Side-chain swaps in a minibinder for the arginine repressor

The target is a bacterial arginine repressor, a protein that regulates the genes of arginine metabolism. Its site is built mainly from strands, whose hydrophobic side chains and backbone groups are bordered by polar loops.

Target sequence: MQKNRYTPQSCGKQRESMHNVGPQMKARRQSLILDLIDREPLSSQEQLRRRLLKGGFEATQATISRDIKDLGLVKRSGDGAYQRPGTESSSPATLLGALEHAAAEFVRRIDRVQQLVVVRTGGGQAQALALAIDRARLDGAVGTIAGDDTVLVIASNGRRAASLVRRLEAYARR

Starting sequence of the 74-residue binder: SGLSAESLAEGVAEAIAEGARISVSGFIRFLQRFAPKREALRTMRRKLASIPDTEKYRDARAFFREAIRELEGQ

Structure prediction before any mutation:
Amino acid sequence: MQKNRYTPQSCGKQRESMHNVGPQMKARRQSLILDLIDREPLSSQEQLRRRLLKGGFEATQATISRDIKDLGLVKRSGDGAYQRPGTESSSPATLLGALEHAAAEFVRRIDRVQQLVVVRTGGGQAQALALAIDRARLDGAVGTIAGDDTVLVIASNGRRAASLVRRLEAYARR
Amino acid sequence: SGLSAESLAEGVAEAIAEGARISVSGFIRFLQRFAPKREALRTMRRKLASIPDTEKYRDARAFFREAIRELEGQ
């Protein structure tokens, strides 16, 4: 992770100028950019500029172009919307394949407590497995809670939990 | 048979009693997706009071004490 830590060269004459170009303003603007692209498809710099303006940041196209470069934003192939680097949209089949591979590698034991599927992993593997499960959007899975060596997969009810156990066991046997 | 704060807390307590290590902060974030703070606190306190004071449930009791402290600090 790149840390953007520098002291801005301040003139001391204009608080608005310092406020608009300092590291705090850049960080706040860039954080809003990331929040915006996570929530809605924005496919042009002008769309970004308009949404930033609504969020209280008046930025030129040159500033936004630099932000895109600084953040490493890429356009996804489907609709051309900006996304974070490394969060490239994948097909459901690709995400399911990734889950199958993660389960085969990390799952050591699966139990069920009512609507909770309790998946044990090796130490430090739970977060990666939980991410793969979340991204696969399995039917009946509401979400996951992960620790160091355990993933709780929360199902919408007991019958859905039983179905998820069977699916995850099948993936783990690969 | 739907998801409730009580059913989640029951399942988590049993999983911890069987040796699972679950993130308190992760549990709270998930719980608060569908239970407001007052309901979450009430549920955690009720669950803690119901968990046997035995060695098997030592870690589960500690987990729910910490969950209560985290919710109270919000």
């Amino acid at each position: 992770m790149q840390k953007n830590r520098y002291t801005p060269q301040s003139c001391g004459k204009q608080r608005e100028s310092m406020h608009n170009v300092g590291p705090q303003m850049k960080a706040r603007r860039q954080s809003l950019i990331l929040d915006l692209i996570d929530r809605e498809p924005l496919s042009s710099q002008e769309q970004l500029r308009r949404r930033l303006l609504k969020g209280g940041f008046e930025a030129t196209q040159a500033t936004i172009s630099r932000d895109i470069k600084d953040l490493g934003l890429v356009k996804r192939s489907g609709d051309g919307a900006y996304q974070r680097p490394g969060t490239e949209s994948s097909s459901p089949a690709t995400l399911l394949g990734a889950l199958e591979h993660a389960a085969a590698e990390f799952v050591r034991r699966i139990d069920r407590v009512q609507q909770l599927v309790v998946v044990r992993t090796g130490g430090g593997q739970a977060q990666a497995l939980a991410l793969a499960i979340d991204r696969a959007r399995l039917d009946g899975a509401v979400g996951t809670i992960a620790g160091d060596d355990t993933v709780l997969v929360i199902a919408s009810n007991g019958r859905r939990a039983a179905s998820l156990v069977r699916r995850l066991e099948a993936y783990a046997r690969r | 048979s739907g998801l409730s704060a009580e059913s989640l807390a029951e399942g988590v307590a049993e999983a911890i009693a069987e040796g699972a290590r679950i993130s308190v902060s992760g549990f709270i974030r998930f719980l608060q997706r569908f239970a407001p703070k007052r309901e979450a606190l009430r549920t955690m306190r009720r669950k803690l009071a119901s968990i046997p004071d035995t060695e098997k449930y030592r870690d589960a009791r500690a987990f729910f004490r910490e969950a209560i402290r985290e919710l109270e600090g919000q």

At the start, the binder's L3, L8, E14 and A15 lie against target residues Q115, I154, L116, V113 and V118. In the following binder loop, A20 and I22 meet target T150, I22 also meets target L152, and R21 forms a salt bridge with target D149. Binder F30, in helix 2, rests on target V142, G143, I145 and I154.

Every structure and outcome here is computed, and none comes from a measurement. Each step makes one swap in the reference, meaning the best design so far, and is compared with it.

1. How does F30Y alter the way the binder recognises the target? Predicted recognition worsens. Tyrosine keeps the contacts of the helix 2 phenylalanine with target G143, I145 and I154 but loses V142, while binder L8 gains target I154. A ring lengthened by a hydroxyl may fit poorly so close to the strands. The starting design remains the reference.

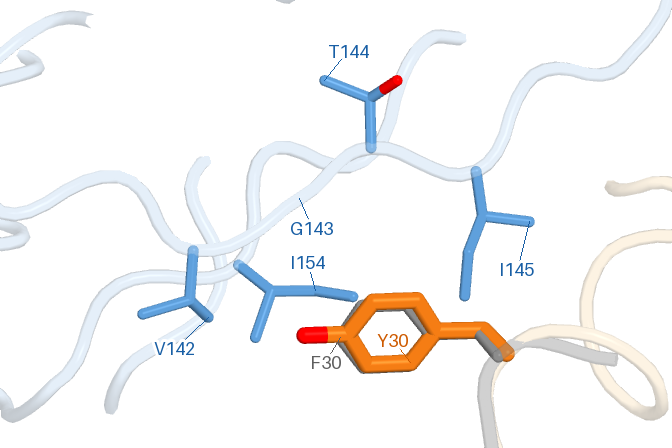
F30Y, with the old side chain in gray, the new one in orange, and target V142, G143, T144, I145 and I154 in blue. These views use one predicted model apiece and draw its polar contacts as dashes; the text counts only contacts that most of the models share.

2. What happens to affinity when R33F is introduced? Predicted affinity falls sharply. The arginine, in helix 2, only grazes target V142, and with phenylalanine the binder can no longer be placed reliably. The swap trades a flexible, charged side chain for a rigid, oily one, but so light a contact does not explain so large a loss. R33 stays.

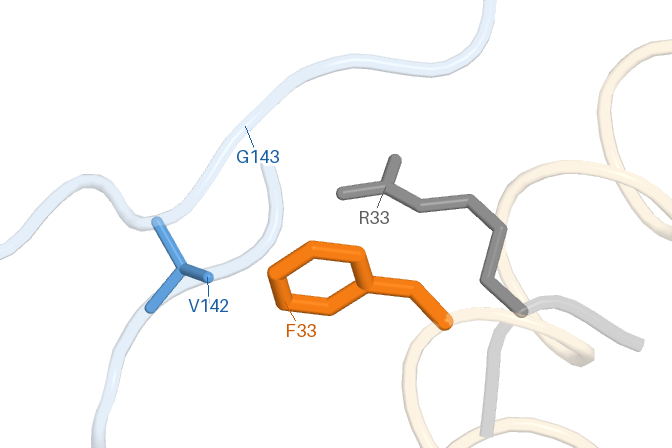
R33F beside target V142 and G143.

3. Is binding impaired by G19D? No, it is predicted to be preserved. The loop glycine lies just within reach of target R120, and aspartate makes a backbone hydrogen bond to that residue. The new bond brings no clear benefit, so the swap is not carried forward.

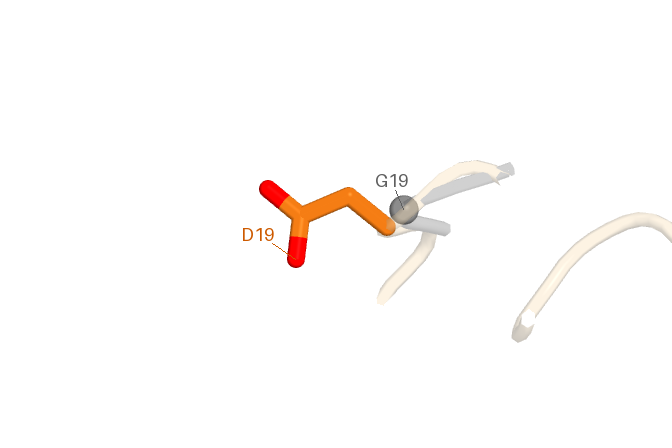
G19D, with the old binder laid onto the new pose and no target residue close enough to draw.

4. How does S1Q change recognition of the target? Modelled recognition worsens. The binder's first residue brushes target Q115, S156 and N157 as serine, but only S156 and N157 as glutamine. The shorter side chain may sit more easily among these loops, though such faint contacts are thin evidence. S1 stays.

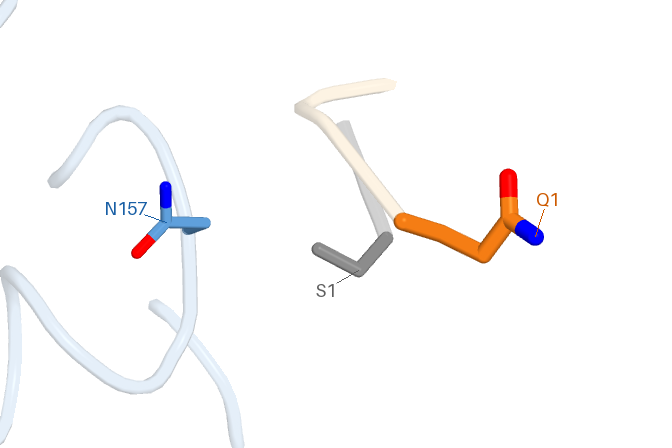
S1Q near target N157.

5. What does F30E do to affinity? Predicted affinity rises greatly. Glutamate keeps target G143, I145 and I154 and exchanges V142 for T144. Elsewhere, binder L8 gains target I154, binder A15 gains target L152 and binder I22 gains target I145, while binder E14 leaves target V113. Glutamate has a slim hydrocarbon stem that can lie on hydrophobic residues, and removing the ring plausibly lets the binder settle better on the strands. This variant becomes the reference.

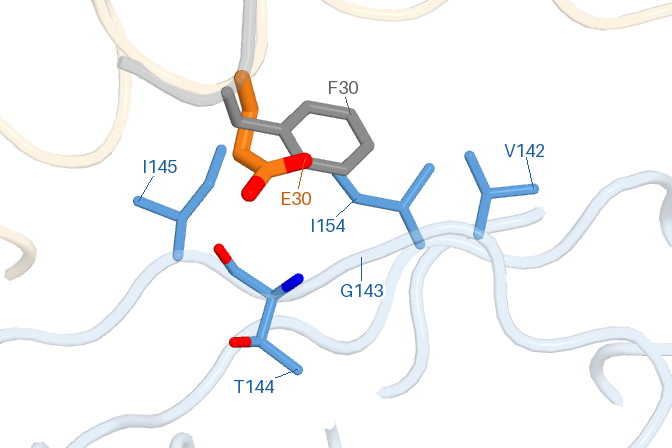
F30E with target V142, G143, T144, I145 and I154, the old binder overlaid on the new pose.

6. Does G2E impair binding? Not at all; predicted binding is enhanced. Glycine in the binder's opening loop skims target Q115 and S156, and glutamate skims only S156. Packing is also lost between binder R29 and target R84, and between binder E30 and target T144. These contacts do not account for the gain, although replacing a flexible glycine might steady the loop. G2E joins F30E in the reference.

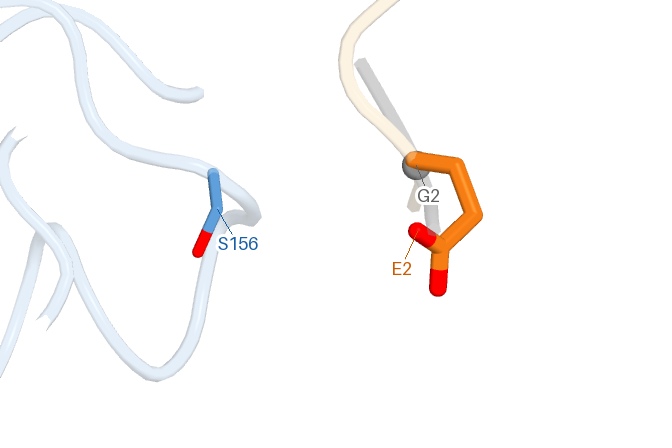
G2E near target S156, the old binder overlaid on the new pose.

7. How does L71I affect recognition? Computed recognition is essentially unchanged. Neither leucine nor its isomer makes lasting contact with the target from this position in helix 4, which probably explains the indifference. The reference keeps L71.

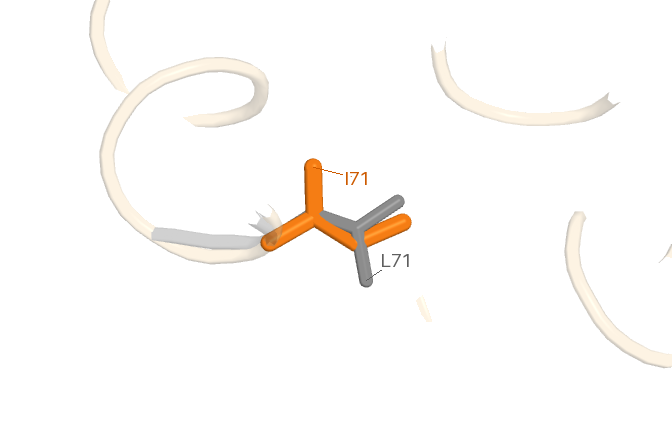
L71I, overlaid in the new pose, with no target residue near enough to show.

8. What happens to affinity with A15F? Predicted affinity falls steeply. Alanine in helix 1 touches target L152, whereas phenylalanine also reaches V113, L116 and V118. Binder L8, R21 and E30 gain contacts too. However, binder L3 stops packing against target S156, binder I22 leaves target T150, and binder R29 loses its hydrogen bond to the backbone of target T144. The ring seems to wedge the interface out of its preferred fit despite the added contacts. A15 stays.

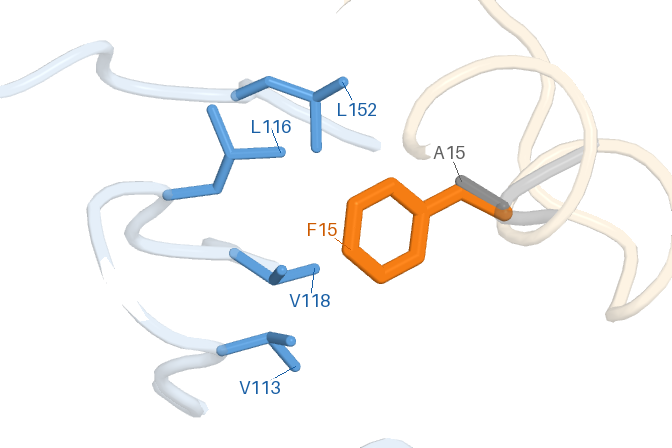
A15F among target V113, L116, V118 and L152, overlaid in the new pose.

9. Is binding impaired by G19M? Yes, it is predicted to be severely impaired. Glycine makes only glancing contact with target R120, and the methionine variant has no dependable placement from which to read contacts. Since aspartate is tolerated in step 3, glycine itself does not seem essential; a long, nonpolar side chain may be what this loop dislikes. G19 stays.

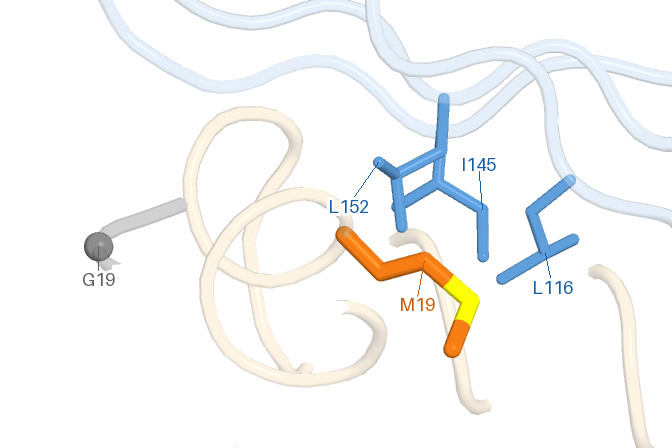
G19M with target L116, I145 and L152, the variant laid onto the earlier design's pose.

10. How does I22F alter recognition of the target? Predicted recognition becomes much worse. The loop isoleucine nestles against target I145, T150 and L152, and phenylalanine keeps these and adds A146. Yet binder L3 loses its packing with target S156, binder A15 parts from target L152, and the bond from binder R29 to target T144 disappears. As in step 8, extra bulk in one place appears to loosen the fit elsewhere. I22 stays.

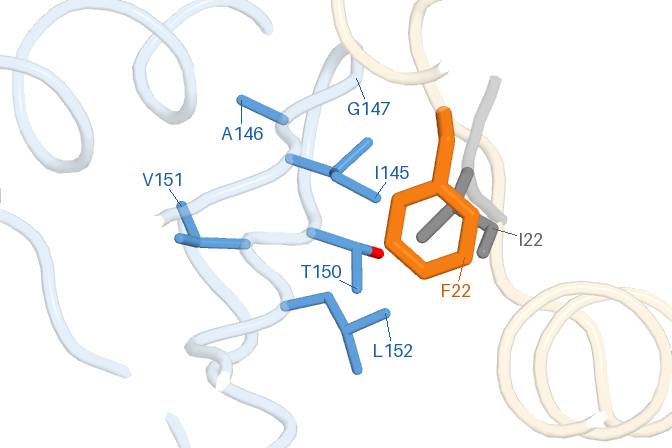
I22F among target I145, A146, G147, T150, V151 and L152.

11. What happens to affinity when E30V is introduced? Modelled affinity falls. Valine covers target I145 and I154 as glutamate does, but binder R29 no longer bonds to the backbone of target T144. Hydrophobic contact alone therefore seems insufficient, and glutamate's length or charge may help position the neighbouring arginine. E30 stays.

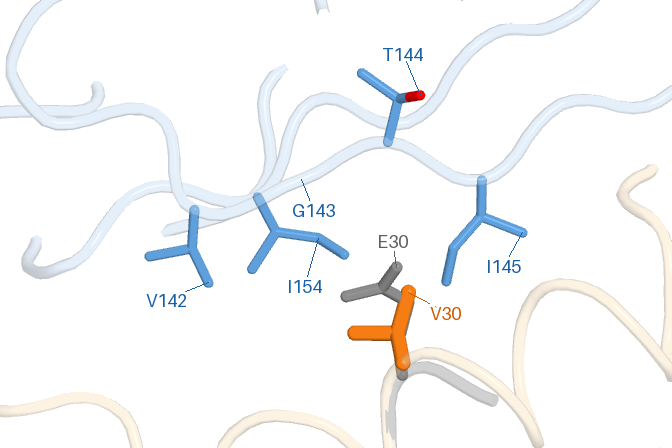
E30V against target V142, G143, T144, I145 and I154.

12. Does G73N impair binding? No, computed binding is preserved. This position, at the end of helix 4, has no persistent contact with the target as either glycine or asparagine, so the added amide apparently has nothing there to engage. The swap is set aside.

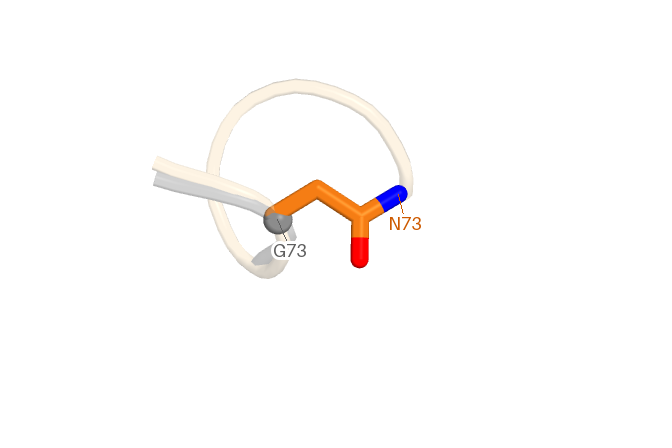
G73N, overlaid in the new pose, with no target residue within drawing range.

13. How does R21K change recognition? Predicted recognition stays about the same. The loop arginine forms a salt bridge with target D149, while lysine, though also positive, merely brushes target G147, D148 and T150. The bridge seems to contribute little, as is common where water competes for charged groups. The reference keeps R21.

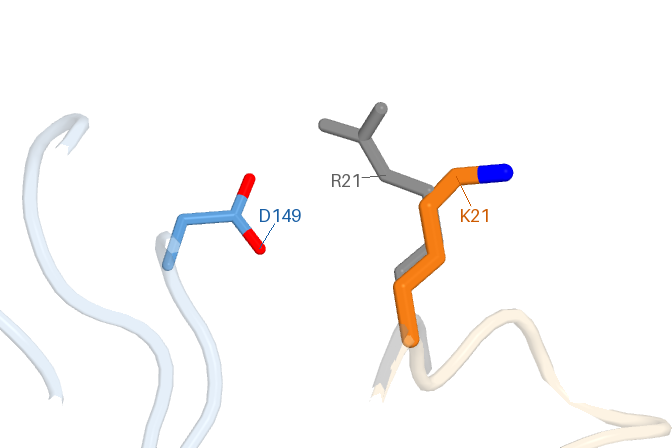
R21K beside target D149.

14. What does L3I do to affinity? Predicted affinity rises. In the opening loop, isoleucine retains leucine's packing against target Q115, I154 and S156 and its backbone-to-backbone hydrogen bond with S156. It gives up target V142, while binder E2 gains a hydrogen bond to target N157. Isoleucine branches closer to the backbone, which may hold the loop in a shape suited to that bond. L3I enters the reference alongside G2E and F30E.

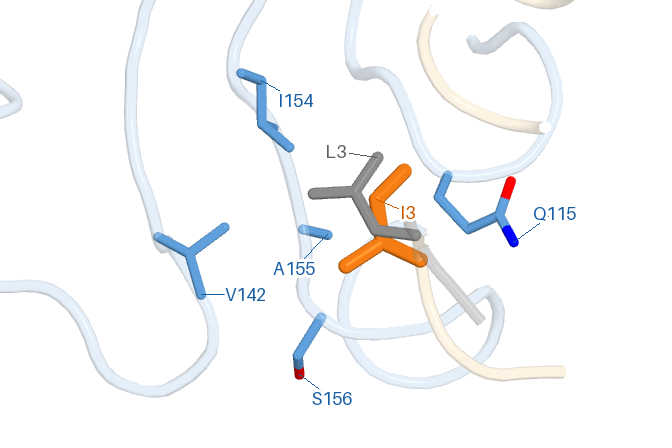
L3I with target Q115, V142, I154, A155 and S156.

15. Is binding impaired by R58K? No, it is expected to be preserved. Both side chains are positive, and neither keeps in touch with the target from helix 4. The binder's modelled position shifts, for no reason evident in the contacts. R58 stays.

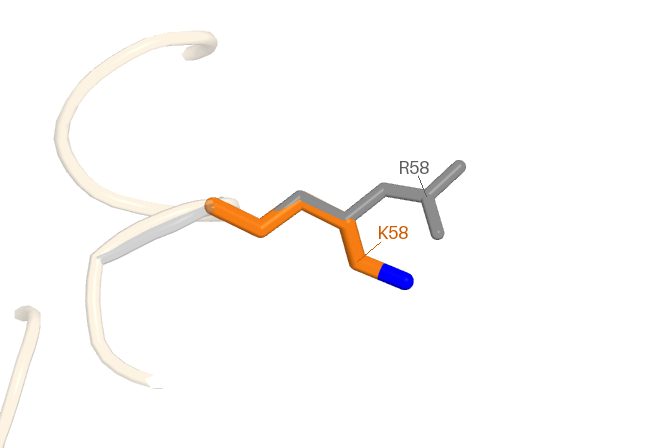
R58K, overlaid in the new pose, with no target residue close enough to appear.

16. How does R33Y affect recognition? Modelled recognition is about the same. In this reference the helix 2 arginine hydrogen-bonds to the backbone of target V142, whereas tyrosine makes no stable contact, so that bond looks dispensable. The contrast with R33F in step 2 could reflect tyrosine's hydroxyl or the swaps adopted since, and these variants cannot separate the two. R33 stays.

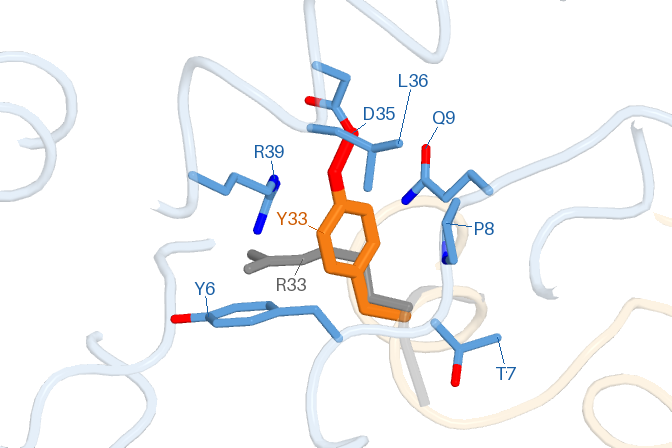
R33Y with target Y6, T7, P8, Q9, D35, L36 and R39, overlaid in the new pose.

17. What happens to affinity with E10Q? Predicted affinity holds steady. Glutamate and glutamine both just reach target Q114 from helix 1, suggesting that the negative charge matters little at this edge of the site. The reference keeps E10.

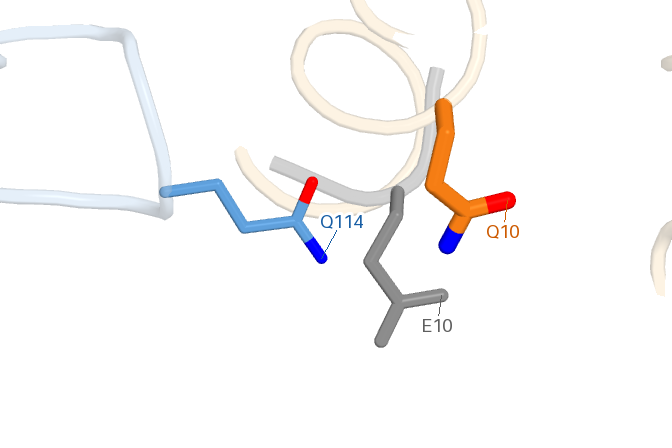
E10Q near target Q114.

18. Is binding impaired by E30F? Yes, predicted binding is greatly impaired. Restoring phenylalanine adds target V142 and G143 to the contacts with I145 and I154, and binder R21 gains a backbone hydrogen bond to target T150. But binder S1 and E2 lose hydrogen bonds to target Q115 and N157, respectively, and binder I3 stops packing against target Q115. This mirrors step 5 and supports the idea that a ring here disturbs how the whole binder sits. E30 stays.

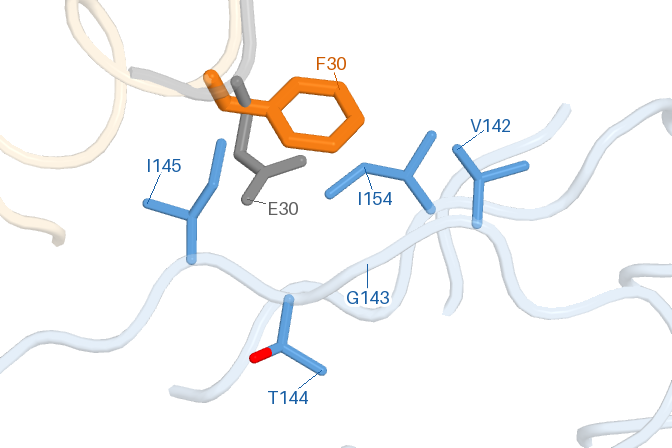
E30F against target V142, G143, T144, I145 and I154.

The best design overall is the reference from step 14, which carries G2E, L3I and F30E. It is predicted to bind far better than the start, and its interface is modelled with confidence.

Final sequence: SEISAESLAEGVAEAIAEGARISVSGFIRELQRFAPKREALRTMRRKLASIPDTEKYRDARAFFREAIRELEGQ

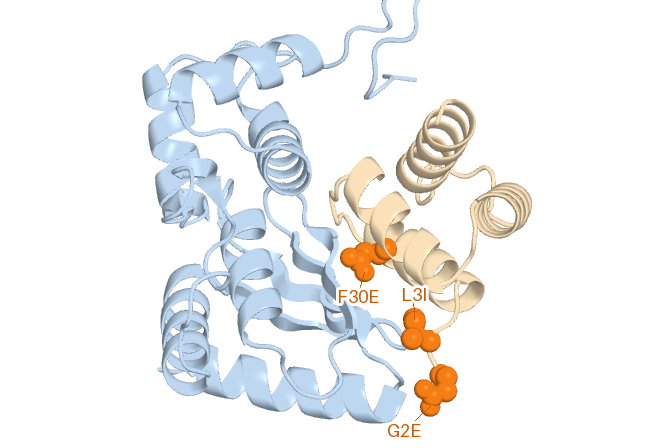
The final complex, with the target in pale blue, the binder in pale orange and the side chains that differ from the start as orange spheres.

The predictions favor a binder that covers target I145, L152 and I154 without crowding them. At binder position 30 they prefer glutamate to valine and strongly prefer it to phenylalanine, which in turn beats tyrosine. They also favor a small alanine at position 15 and isoleucine at 22. Binder L8 and F27 complete the hydrophobic face, though no swap tests them.

Around that face, the predictions favor serine, glutamate and isoleucine at binder positions 1, 2 and 3, where they hydrogen-bond to target Q115, N157 and S156, respectively. Binder S23 and R29 bond to the target backbone at A146 and T144, and loss of the R29 bond accompanies several poorer variants. Binder positions 10, 21, 58, 71 and 73 tolerate the swaps tried but gain nothing from them.

The predictions argue against aromatic rings at binder positions 15, 22 and 30, methionine at 19 and, at least in the starting design, phenylalanine at 33. On this target they favor side chains that leave the surrounding contacts intact over larger ones that simply touch more of the surface.